The target was cytochrome b pre-mRNA-processing protein 3 from Cohaesibacter, or possibly one domain of it.

Target sequence: MIFNLFKSKAQKREEIADDLYRQIVAAARQPEFYLSYAVEDSVTGRFEMIVLHAYVFFYRMKSETAENRELSQAVFGRFFQDMDDSLREQGVGDLSVPKKIKKMAQSFYGHAEAYDKARDQGVEALAIALSRNIYGEESKPCPEAAGLARYILACDEKLKLQSMEDFSKGELNFPEIGPFQAH

Starting minibinder sequence: MSEILRELVEFSFEAYEAASSSGGGDVLKENPLVQILIAMAKSVMRAKESGDDDDDDDDDEEFYELLEELKNAPEEDRYEILKRLRDLFR

Here is the predicted structure of the unmutated complex.
Amino acid sequence: MIFNLFKSKAQKREEIADDLYRQIVAAARQPEFYLSYAVEDSVTGRFEMIVLHAYVFFYRMKSETAENRELSQAVFGRFFQDMDDSLREQGVGDLSVPKKIKKMAQSFYGHAEAYDKARDQGVEALAIALSRNIYGEESKPCPEAAGLARYILACDEKLKLQSMEDFSKGELNFPEIGPFQAH
Amino acid sequence: MSEILRELVEFSFEAYEAASSSGGGDVLKENPLVQILIAMAKSVMRAKESGDDDDDDDDDEEFYELLEELKNAPEEDRYEILKRLRDLFR
């Protein structure tokens, strides 16, 4: 039964994508986000933090290589499968789940576009985008959003230290977030 | 005819066109609208499996065949397949 023990390339990719996605979720669930950073500890707030960390991963994975694109696509698929499962487990009616998934995808696109544009303009613009997308602050960034902007830049720096080989082993190293310090 | 599937296809086509017109290199171009469309379609399929019988779903077969083609397509072919998906729901 030797051939039954070999996994296809696609099966290995799906397992790696699951490992990467679990690390995205673990990073998004760090308690300080919901404590001193004052992200609302609700379904919406937890979703926004998963979106943020997924966006950071996809930003790092930008590449012309087919391998990078295939892995990113697998992580995307896993992300939306998790959203579908979570909504149904929360008792959302089966006919309502597709509509909510559409709205989540629209939110993901809007947020990712805002973060891409903000990065081109600098850390202050990123704080404004984070304040709007995570905290709902329209007029000026809250201090916690400036802290998140610096955390996102730290994520970028740490992920730059990882190779494609690391990601292909399912290894994704987000920094730990410490308490927010206004001064 | 599934109104939800039409909305998903229209959303995906609009997002693809917006990403293509904005220029190079952003996350949206490389992280595929295709996977979002596939995820939404799977969500519709799961809803149908759990719910009452709808009307005849023969149109859904062509839709899912096009989705499988889209899933396997090189990036340069995706726009044409998305157009075929949109035209299916005219």
């Amino acid at each position: 039964m030797i051939f039954n023990l070999f996994k296809s390339k696609a099966q290995k990719r799906e397992e790696i994508a699951d490992d990467l996605y679990r690390q995205i979720v673990a990073a998004a669930r760090q308690p300080e986000f919901y404590l001193s950073y004052a992200v609302e500890d609700s379904v919406t707030g937890r979703f926004e933090m998963i979106v943020l960390h997924a966006y950071v991963f996809f930003y790092r994975m930008k590449s012309e290589t087919a391998e990078n694109r295939e892995l990113s696509q697998a992580v995307f698929g896993r992300f939306f499968q998790d959203m579908d499962d979570s909504l149904r487990e929360q008792g959302v009616g089966d006919l309502s789940v597709p509509k909510k998934i559409k709205k989540m995808a629209q939110s993901f696109y809007g947020h990712a576009e805002a973060y891409d544009k903000a990065r081109d303009q600098g850390v202050e613009a990123l704080a404004i985008a984070l304040s709007r997308n995570i905290y709902g602050e329209e007029s000026k960034p809250c201090p916690e959003a400036a802290g998140l902007a610096r955390y996102i830049l730290a994520c970028d720096e740490k992920l730059k230290l990882q190779s494609m080989e690391d990601f292909s082993k399912g290894e994704l190293n987000f920094p730990e977030i410490g308490p927010f310090q206004a001064h | 005819m599934s109104e939800i599937l039409r909305e998903l296809v229209e959303f995906s086509f609009e997002a693809y066109e917006a990403a293509s017109s904005s220029g190079g290199g952003d996350v949206l171009k490389e992280n595929p609208l295709v996977q979002i469309l596939i995820a939404m379609a799977k969500s519709v399929m799961r809803a149908k499996e759990s719910g009452d019988d709808d009307d005849d779903d023969d149109d859904d077969e062509e839709f899912y065949e096009l989705l499988e083609e889209l899933k396997n397509a090189p990036e340069e072919d995706r726009y044409e397949i998305l157009k075929r998906l949109r035209d299916l729901f005219r």

All structures and binding outcomes described here came from computation, and none was measured experimentally.

## Mutant at position 32

The first replacement was p.Pro32Ile, in helix 2 of the starting binder, which had no reliable pose from which to read contacts. Carrying it, the binder was predicted to interact more strongly with the target, and the mutant became the incumbent. Ile32 lay against the target's Phe76 and Phe108. Removing proline probably steadied the helix while supplying a hydrophobic partner for these rings.

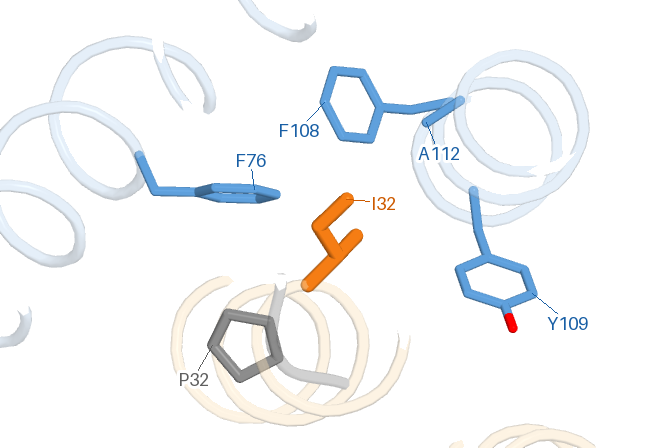
The p.Pro32Ile site, with the old binder laid onto the new pose, shows the old side chain in gray, the new in orange, and target Phe76, Phe108, Tyr109 and Ala112 in blue. These views use one predicted model apiece and draw its polar contacts as dashes; only those that persist from model to model count as bonds in the text.

## Mutant at position 11

The replacement p.Phe11Leu altered a helix 1 residue that rested on the target's Gln106 and Tyr109. For predicted binding, it was strongly detrimental. The mutant could not be placed reliably, suggesting that leucine could not stand in for a broad aromatic face.

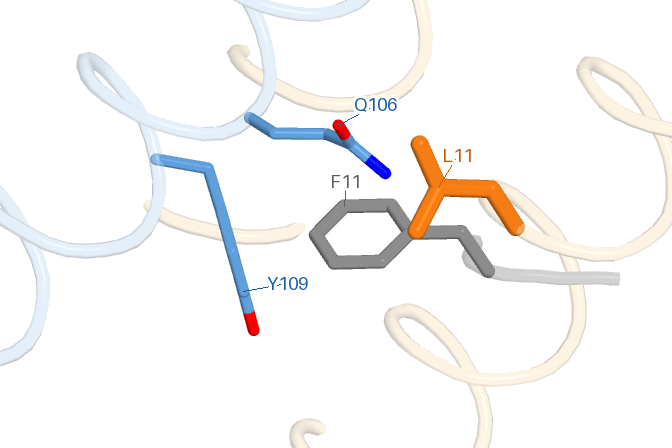
The p.Phe11Leu site is shown with target Gln106 and Tyr109.

## Mutant at position 36

In helix 2, p.Ile36Tyr changed a residue that contacted the target's Phe76, Ala105 and Tyr109. After this replacement, the predicted affinity was much lower. No dependable pose emerged, perhaps because a rigid, hydroxyl-tipped ring fitted this largely nonpolar site poorly.

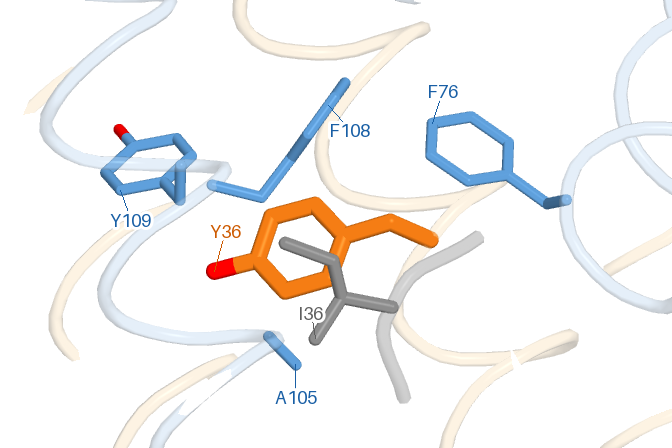
The p.Ile36Tyr site is shown with target Phe76, Ala105, Phe108 and Tyr109.

## Mutant at positions 44 and 47

The pair p.Val44Pro + p.Ala47Asn replaced helix 2 residues that both touched the target's Pro98. The modelled interaction was far weaker than the incumbent's, and the pose became uncertain. Proline may have distorted the helix, or asparagine may have been too polar for this contact.

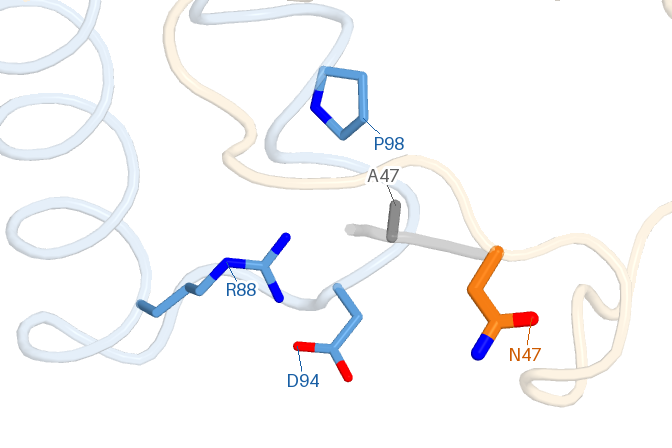
The p.Ala47Asn site, laid onto the earlier design's pose, is shown with target Arg88, Asp94 and Pro98.

## Mutant at positions 33 and 35

Before p.Leu33Thr + p.Gln35Arg, binder Leu33 met the target's Tyr109, and binder Gln35 met its Gln73 and Phe76. The combination was predicted to be detrimental to binding. Thr33 hydrogen-bonded to target Tyr109, while Arg35 kept glutamine's partners and added a salt bridge to target Glu70. However, binder Ile4, Glu7 and Leu28 lost contacts, so the new polar bonds may have come at the cost of fit elsewhere.

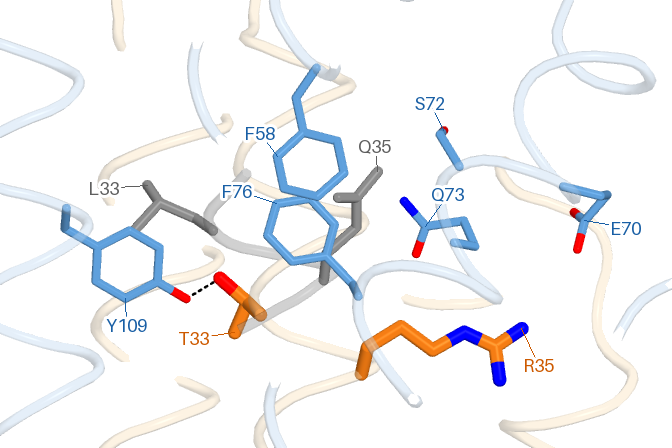
The p.Leu33Thr + p.Gln35Arg sites are shown with target Glu70, Gln73, Phe76 and Tyr109.

## Mutant at positions 28 and 36

The next mutant carried p.Leu28His + p.Ile36Trp. Binder Leu28 had nestled among the target's Tyr55, Phe58, Tyr59, Lys62 and Asp116, and Ile36 against its Phe76, Ala105 and Tyr109. The predicted affinity fell. His28 hydrogen-bonded to the backbone of target Phe58 but left both tyrosines, while Trp36 moved toward target Phe80, Lys102 and Gln106. Either departure from the original aromatic partners could have been responsible.

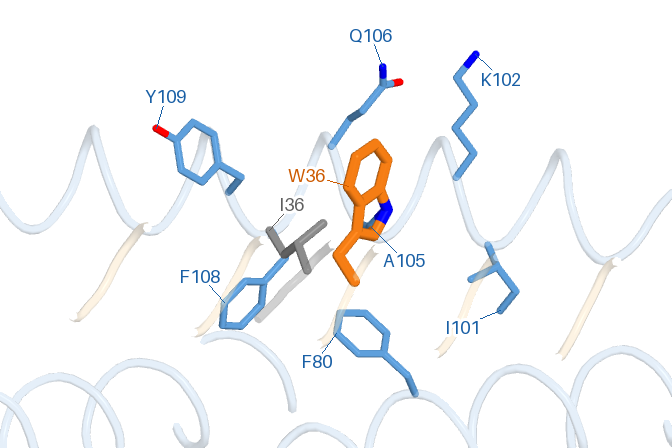
The p.Ile36Trp site is shown with target Phe80, Lys102, Ala105 and Gln106.

## Mutant at position 29

The replacement p.Lys29Glu reversed the charge of a helix 2 residue lying against the target's Glu113. The binder was predicted to interact more weakly than the incumbent. Its pose was no longer well defined, plausibly because the new carboxylate was repelled by target Glu113 and nearby Asp116.

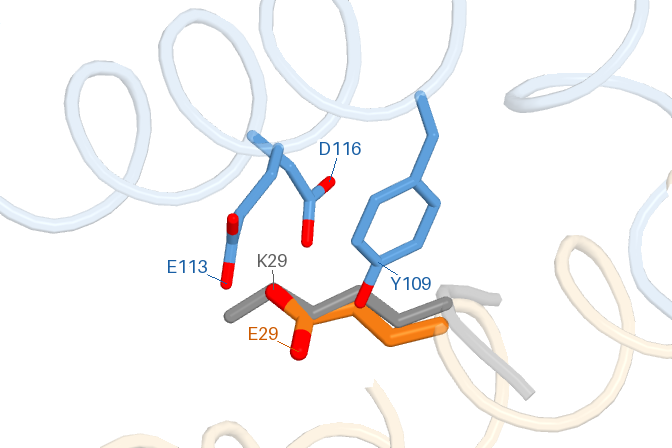
The p.Lys29Glu site, laid onto the earlier design's pose, is shown with target Tyr109, Glu113 and Asp116.

## Mutant at positions 11 and 31

In p.Phe11Trp + p.Asn31Gln, the binder's original phenylalanine contacted target Gln106 and Tyr109, whereas its asparagine had no consistent partner. For predicted binding, the pair was highly beneficial, and the mutant became the incumbent. Trp11 kept the same partners, and Gln31 only grazed target Lys62, Ser63 and Arg69. A broader ring at position 11 would agree with the earlier leucine result, although neither replacement was tested alone.

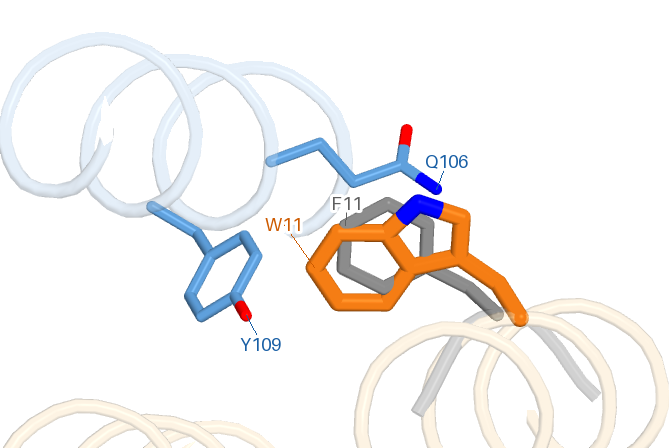
The p.Phe11Trp site is shown with target Gln106 and Tyr109.

## Mutant at positions 33 and 78

The pair p.Leu33Tyr + p.Arg78Glu changed a leucine resting on target Tyr109 and a helix 4 arginine close to the like-charged target Arg69. Afterwards, the computed affinity was much lower. Tyr33 scarcely reached target Tyr109, and Glu78 found no lasting partner. Any relief of repulsion was apparently outweighed, possibly by poorer packing at position 33.

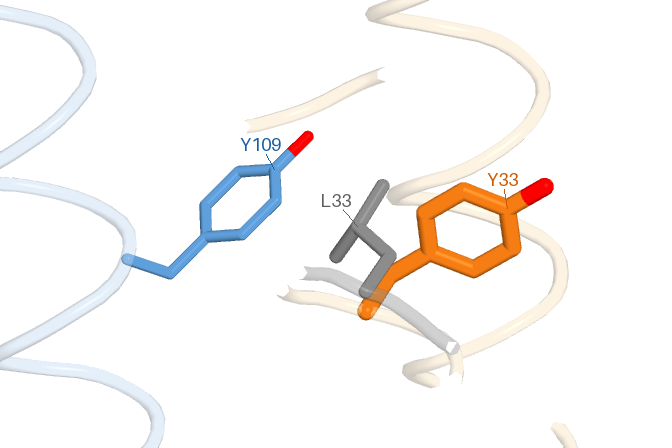
The p.Leu33Tyr site is shown with target Tyr109.

## Mutant at positions 28 and 46

Before p.Leu28Ala + p.Arg46Lys, binder Leu28 touched the target's Tyr55, Phe58, Tyr59 and Lys62, while binder Arg46 formed salt bridges with its Asp84 and Asp85 and lay against its Arg88. The mutant's predicted interaction was far weaker than the incumbent's. Ala28 retained only target Lys62, and Lys46 gave up target Asp85 while gaining a hydrogen bond to target Gln81. Both the vacated aromatic patch and the lost salt bridge were plausible causes.

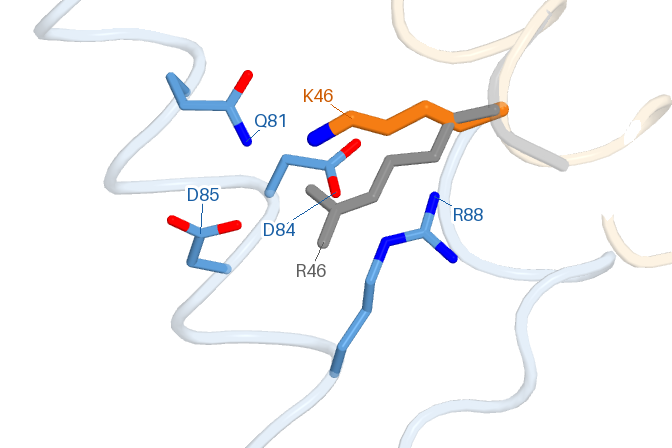
The p.Arg46Lys site is shown with target Gln81, Asp84, Asp85 and Arg88.

## Mutant at position 46

The single replacement p.Arg46Leu removed the binder arginine that paired with target Asp84 and Asp85. It was detrimental to modelled binding. Leu46 made no persistent contact, and binder Val44 and Ala47 left target Pro98. Arginine's attraction to the aspartates thus seemed to outweigh any repulsion from target Arg88.

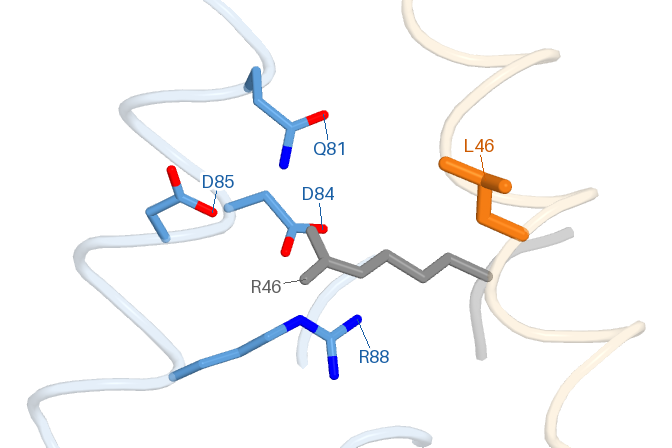
The p.Arg46Leu site is shown with target Gln81, Asp84, Asp85 and Arg88.

## Mutant at positions 4 and 32

The pair p.Ile4Val + p.Ile32Ser shortened binder Ile4, which lay along the target's Lys99 and Lys102, and Ile32, which met its Phe76, Phe108 and Tyr109. The expected affinity dropped sharply. Val4 only brushed target Pro98 and Lys99, and Ser32 kept Phe76 alone. Lost hydrophobic surface was the likely cause, though each position's share remained unknown.

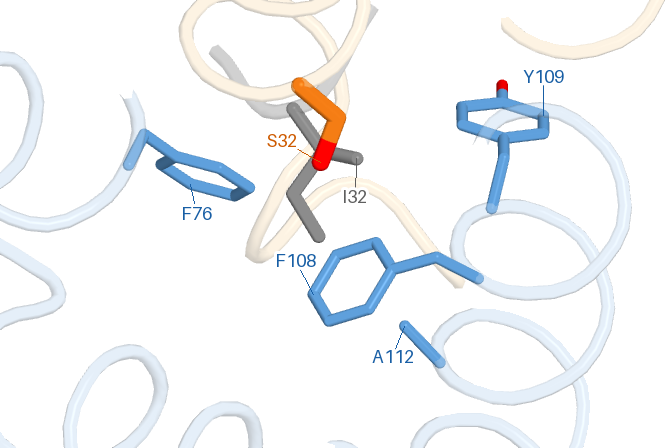
The p.Ile32Ser site is shown with target Phe76, Phe108, Tyr109 and Ala112.

## Mutant at positions 19 and 71

Before p.Ala19Lys + p.Lys71Leu, binder Ala19 in helix 1 skimmed target Tyr109, and the backbone of Lys71 in helix 3 hydrogen-bonded to target Gln73. The mutant was predicted to bind far more weakly than the incumbent. Lys19 remained marginal, Leu71 lost the hydrogen bond, and binder Ser43 and Val44 slipped from target Ile101 and Pro98. These modest changes did not explain so large an effect.

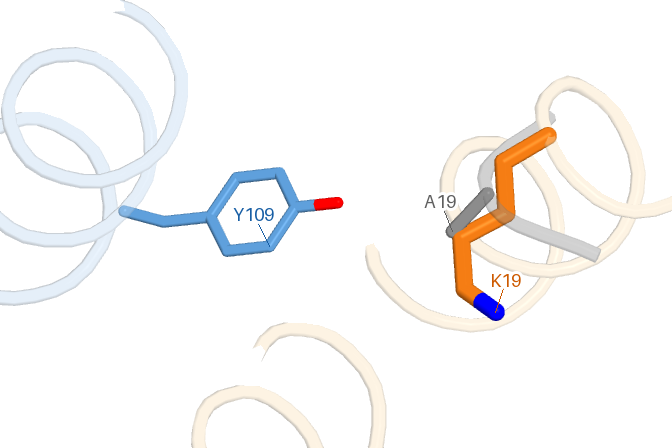
The p.Ala19Lys site is shown with target Tyr109.

## Mutant at positions 15 and 75

The pair p.Ala15His + p.Glu75Asp changed a helix 1 alanine touching target Tyr109 and a helix 4 glutamate near target Glu64. For predicted binding it was roughly neutral, and the incumbent was retained. His15 still met the tyrosine, and Asp75 still faced a like charge, so the character of both contacts was apparently preserved.

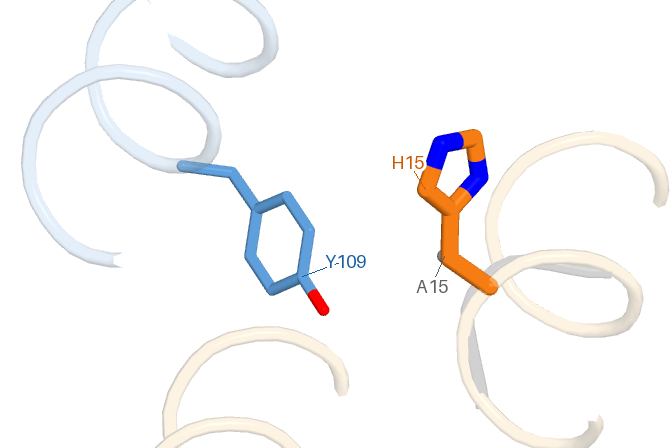
The p.Ala15His site is shown with target Tyr109.

## Mutant at position 35

The replacement p.Gln35Asn shortened a helix 2 side chain lying against target Gln73 and Phe76. The predicted affinity rose, and this mutant became the incumbent. Asn35 kept both partners, while binder Ala39 gained contact with target Phe76 and binder Ser43 and Val44 lost contacts farther along. The shorter amide may have let this part of the helix settle closer to the ring.

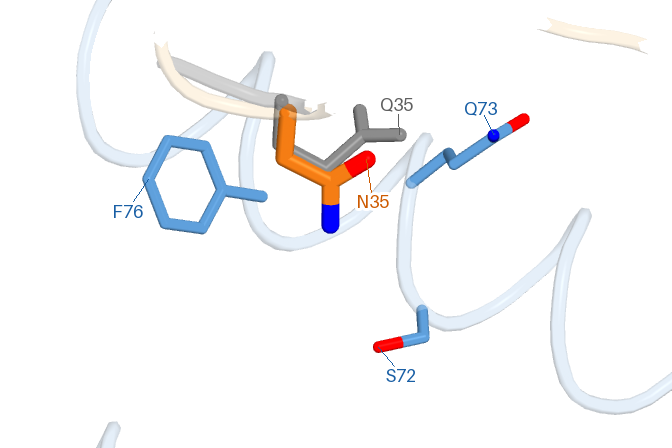
The p.Gln35Asn site is shown with target Ser72, Gln73 and Phe76.

## Mutant at positions 29 and 51

Before p.Lys29Leu + p.Gly51Ala, binder Lys29 touched target Tyr109 and formed a salt bridge with target Glu113, while binder Gly51 had no regular partner. The modelled interaction was stronger than the incumbent's, and both replacements were carried forward. Leu29 lay against the target's Tyr109, Ala112 and Glu113, Ala51 reached its Leu95, and binder Gln31 gained a hydrogen bond to its Glu64. Added nonpolar contact, or alanine's greater helix propensity, may have more than repaid the lost salt bridge.

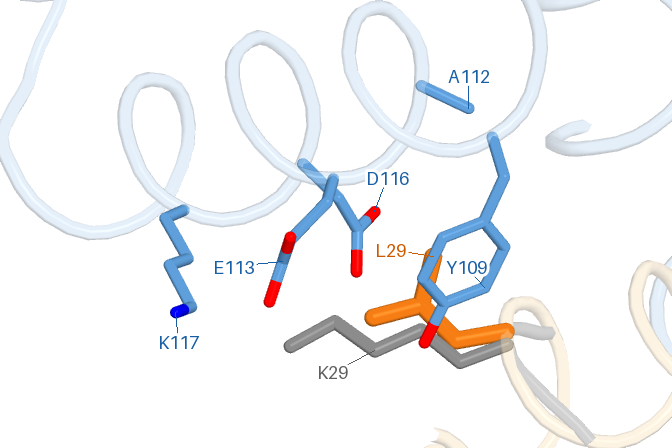
The p.Lys29Leu site is shown with target Tyr109, Ala112, Glu113 and Asp116.

## Mutant at positions 27 and 47

The pair p.Val27Leu + p.Ala47Pro altered helix 2 residues that contacted target Glu64 and Pro98, respectively. It was predicted to be detrimental to binding. Leu27 shifted to target Ser63, Pro47 had no stable contact, and binder Gln31 and Arg46 lost their bonds to target Glu64 and Asp85. Proline may have disturbed the helix beside Arg46, although a contribution from Leu27 could not be excluded.

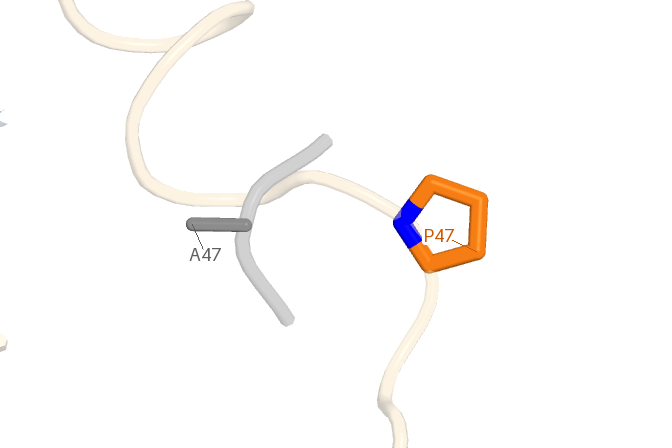
The p.Ala47Pro site is shown with the old binder laid onto the new pose and no target residue near enough to draw.

## The resulting design

The best design carried p.Phe11Trp + p.Lys29Leu + p.Asn31Gln + p.Pro32Ile + p.Gln35Asn + p.Gly51Ala. It had a confidently modelled interface and far stronger predicted binding than the starting binder.

Final sequence: MSEILRELVEWSFEAYEAASSSGGGDVLLEQILVNILIAMAKSVMRAKESADDDDDDDDDEEFYELLEELKNAPEEDRYEILKRLRDLFR

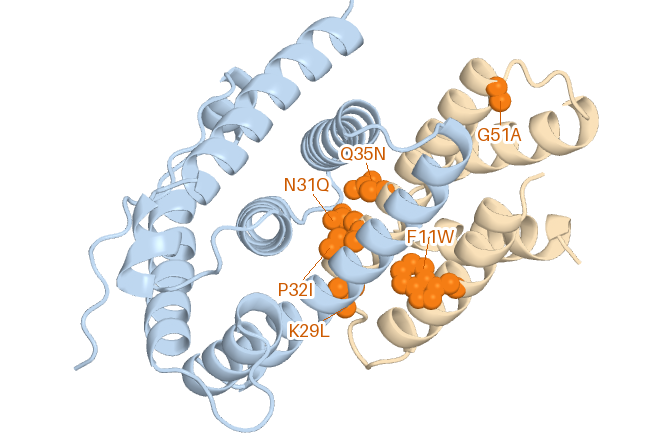
The final complex is shown with the target in pale blue, the binder in pale orange, and side chains that differ from the start as orange spheres.

## What the target favored

The predictions favored an interface carried by binder helix 2, with aliphatic side chains against the target's aromatic residues: Leu28 against Tyr55, Phe58 and Tyr59, Leu29 and Leu33 against Tyr109, Ile32 against Phe108 and Tyr109, and Ile36 against Phe76. Helix 1 supported these with a large aromatic residue at position 11, beside target Gln106 and Tyr109. Among the binder's polar residues, the predictions favored a short amide at position 35 and an arginine at 46 to engage target Asp84 and Asp85. Small residues at binder positions 47 and 51 met target Pro98 and Leu95.

The predictions disfavored proline within helix 2, a negative charge at binder position 29, aromatic rings at 33 or 36, and smaller or more polar residues at 28 or 32, although several of these lessons rested on paired replacements. New hydrogen bonds and salt bridges did not rescue predicted binding in mutants that also gave up hydrophobic contacts.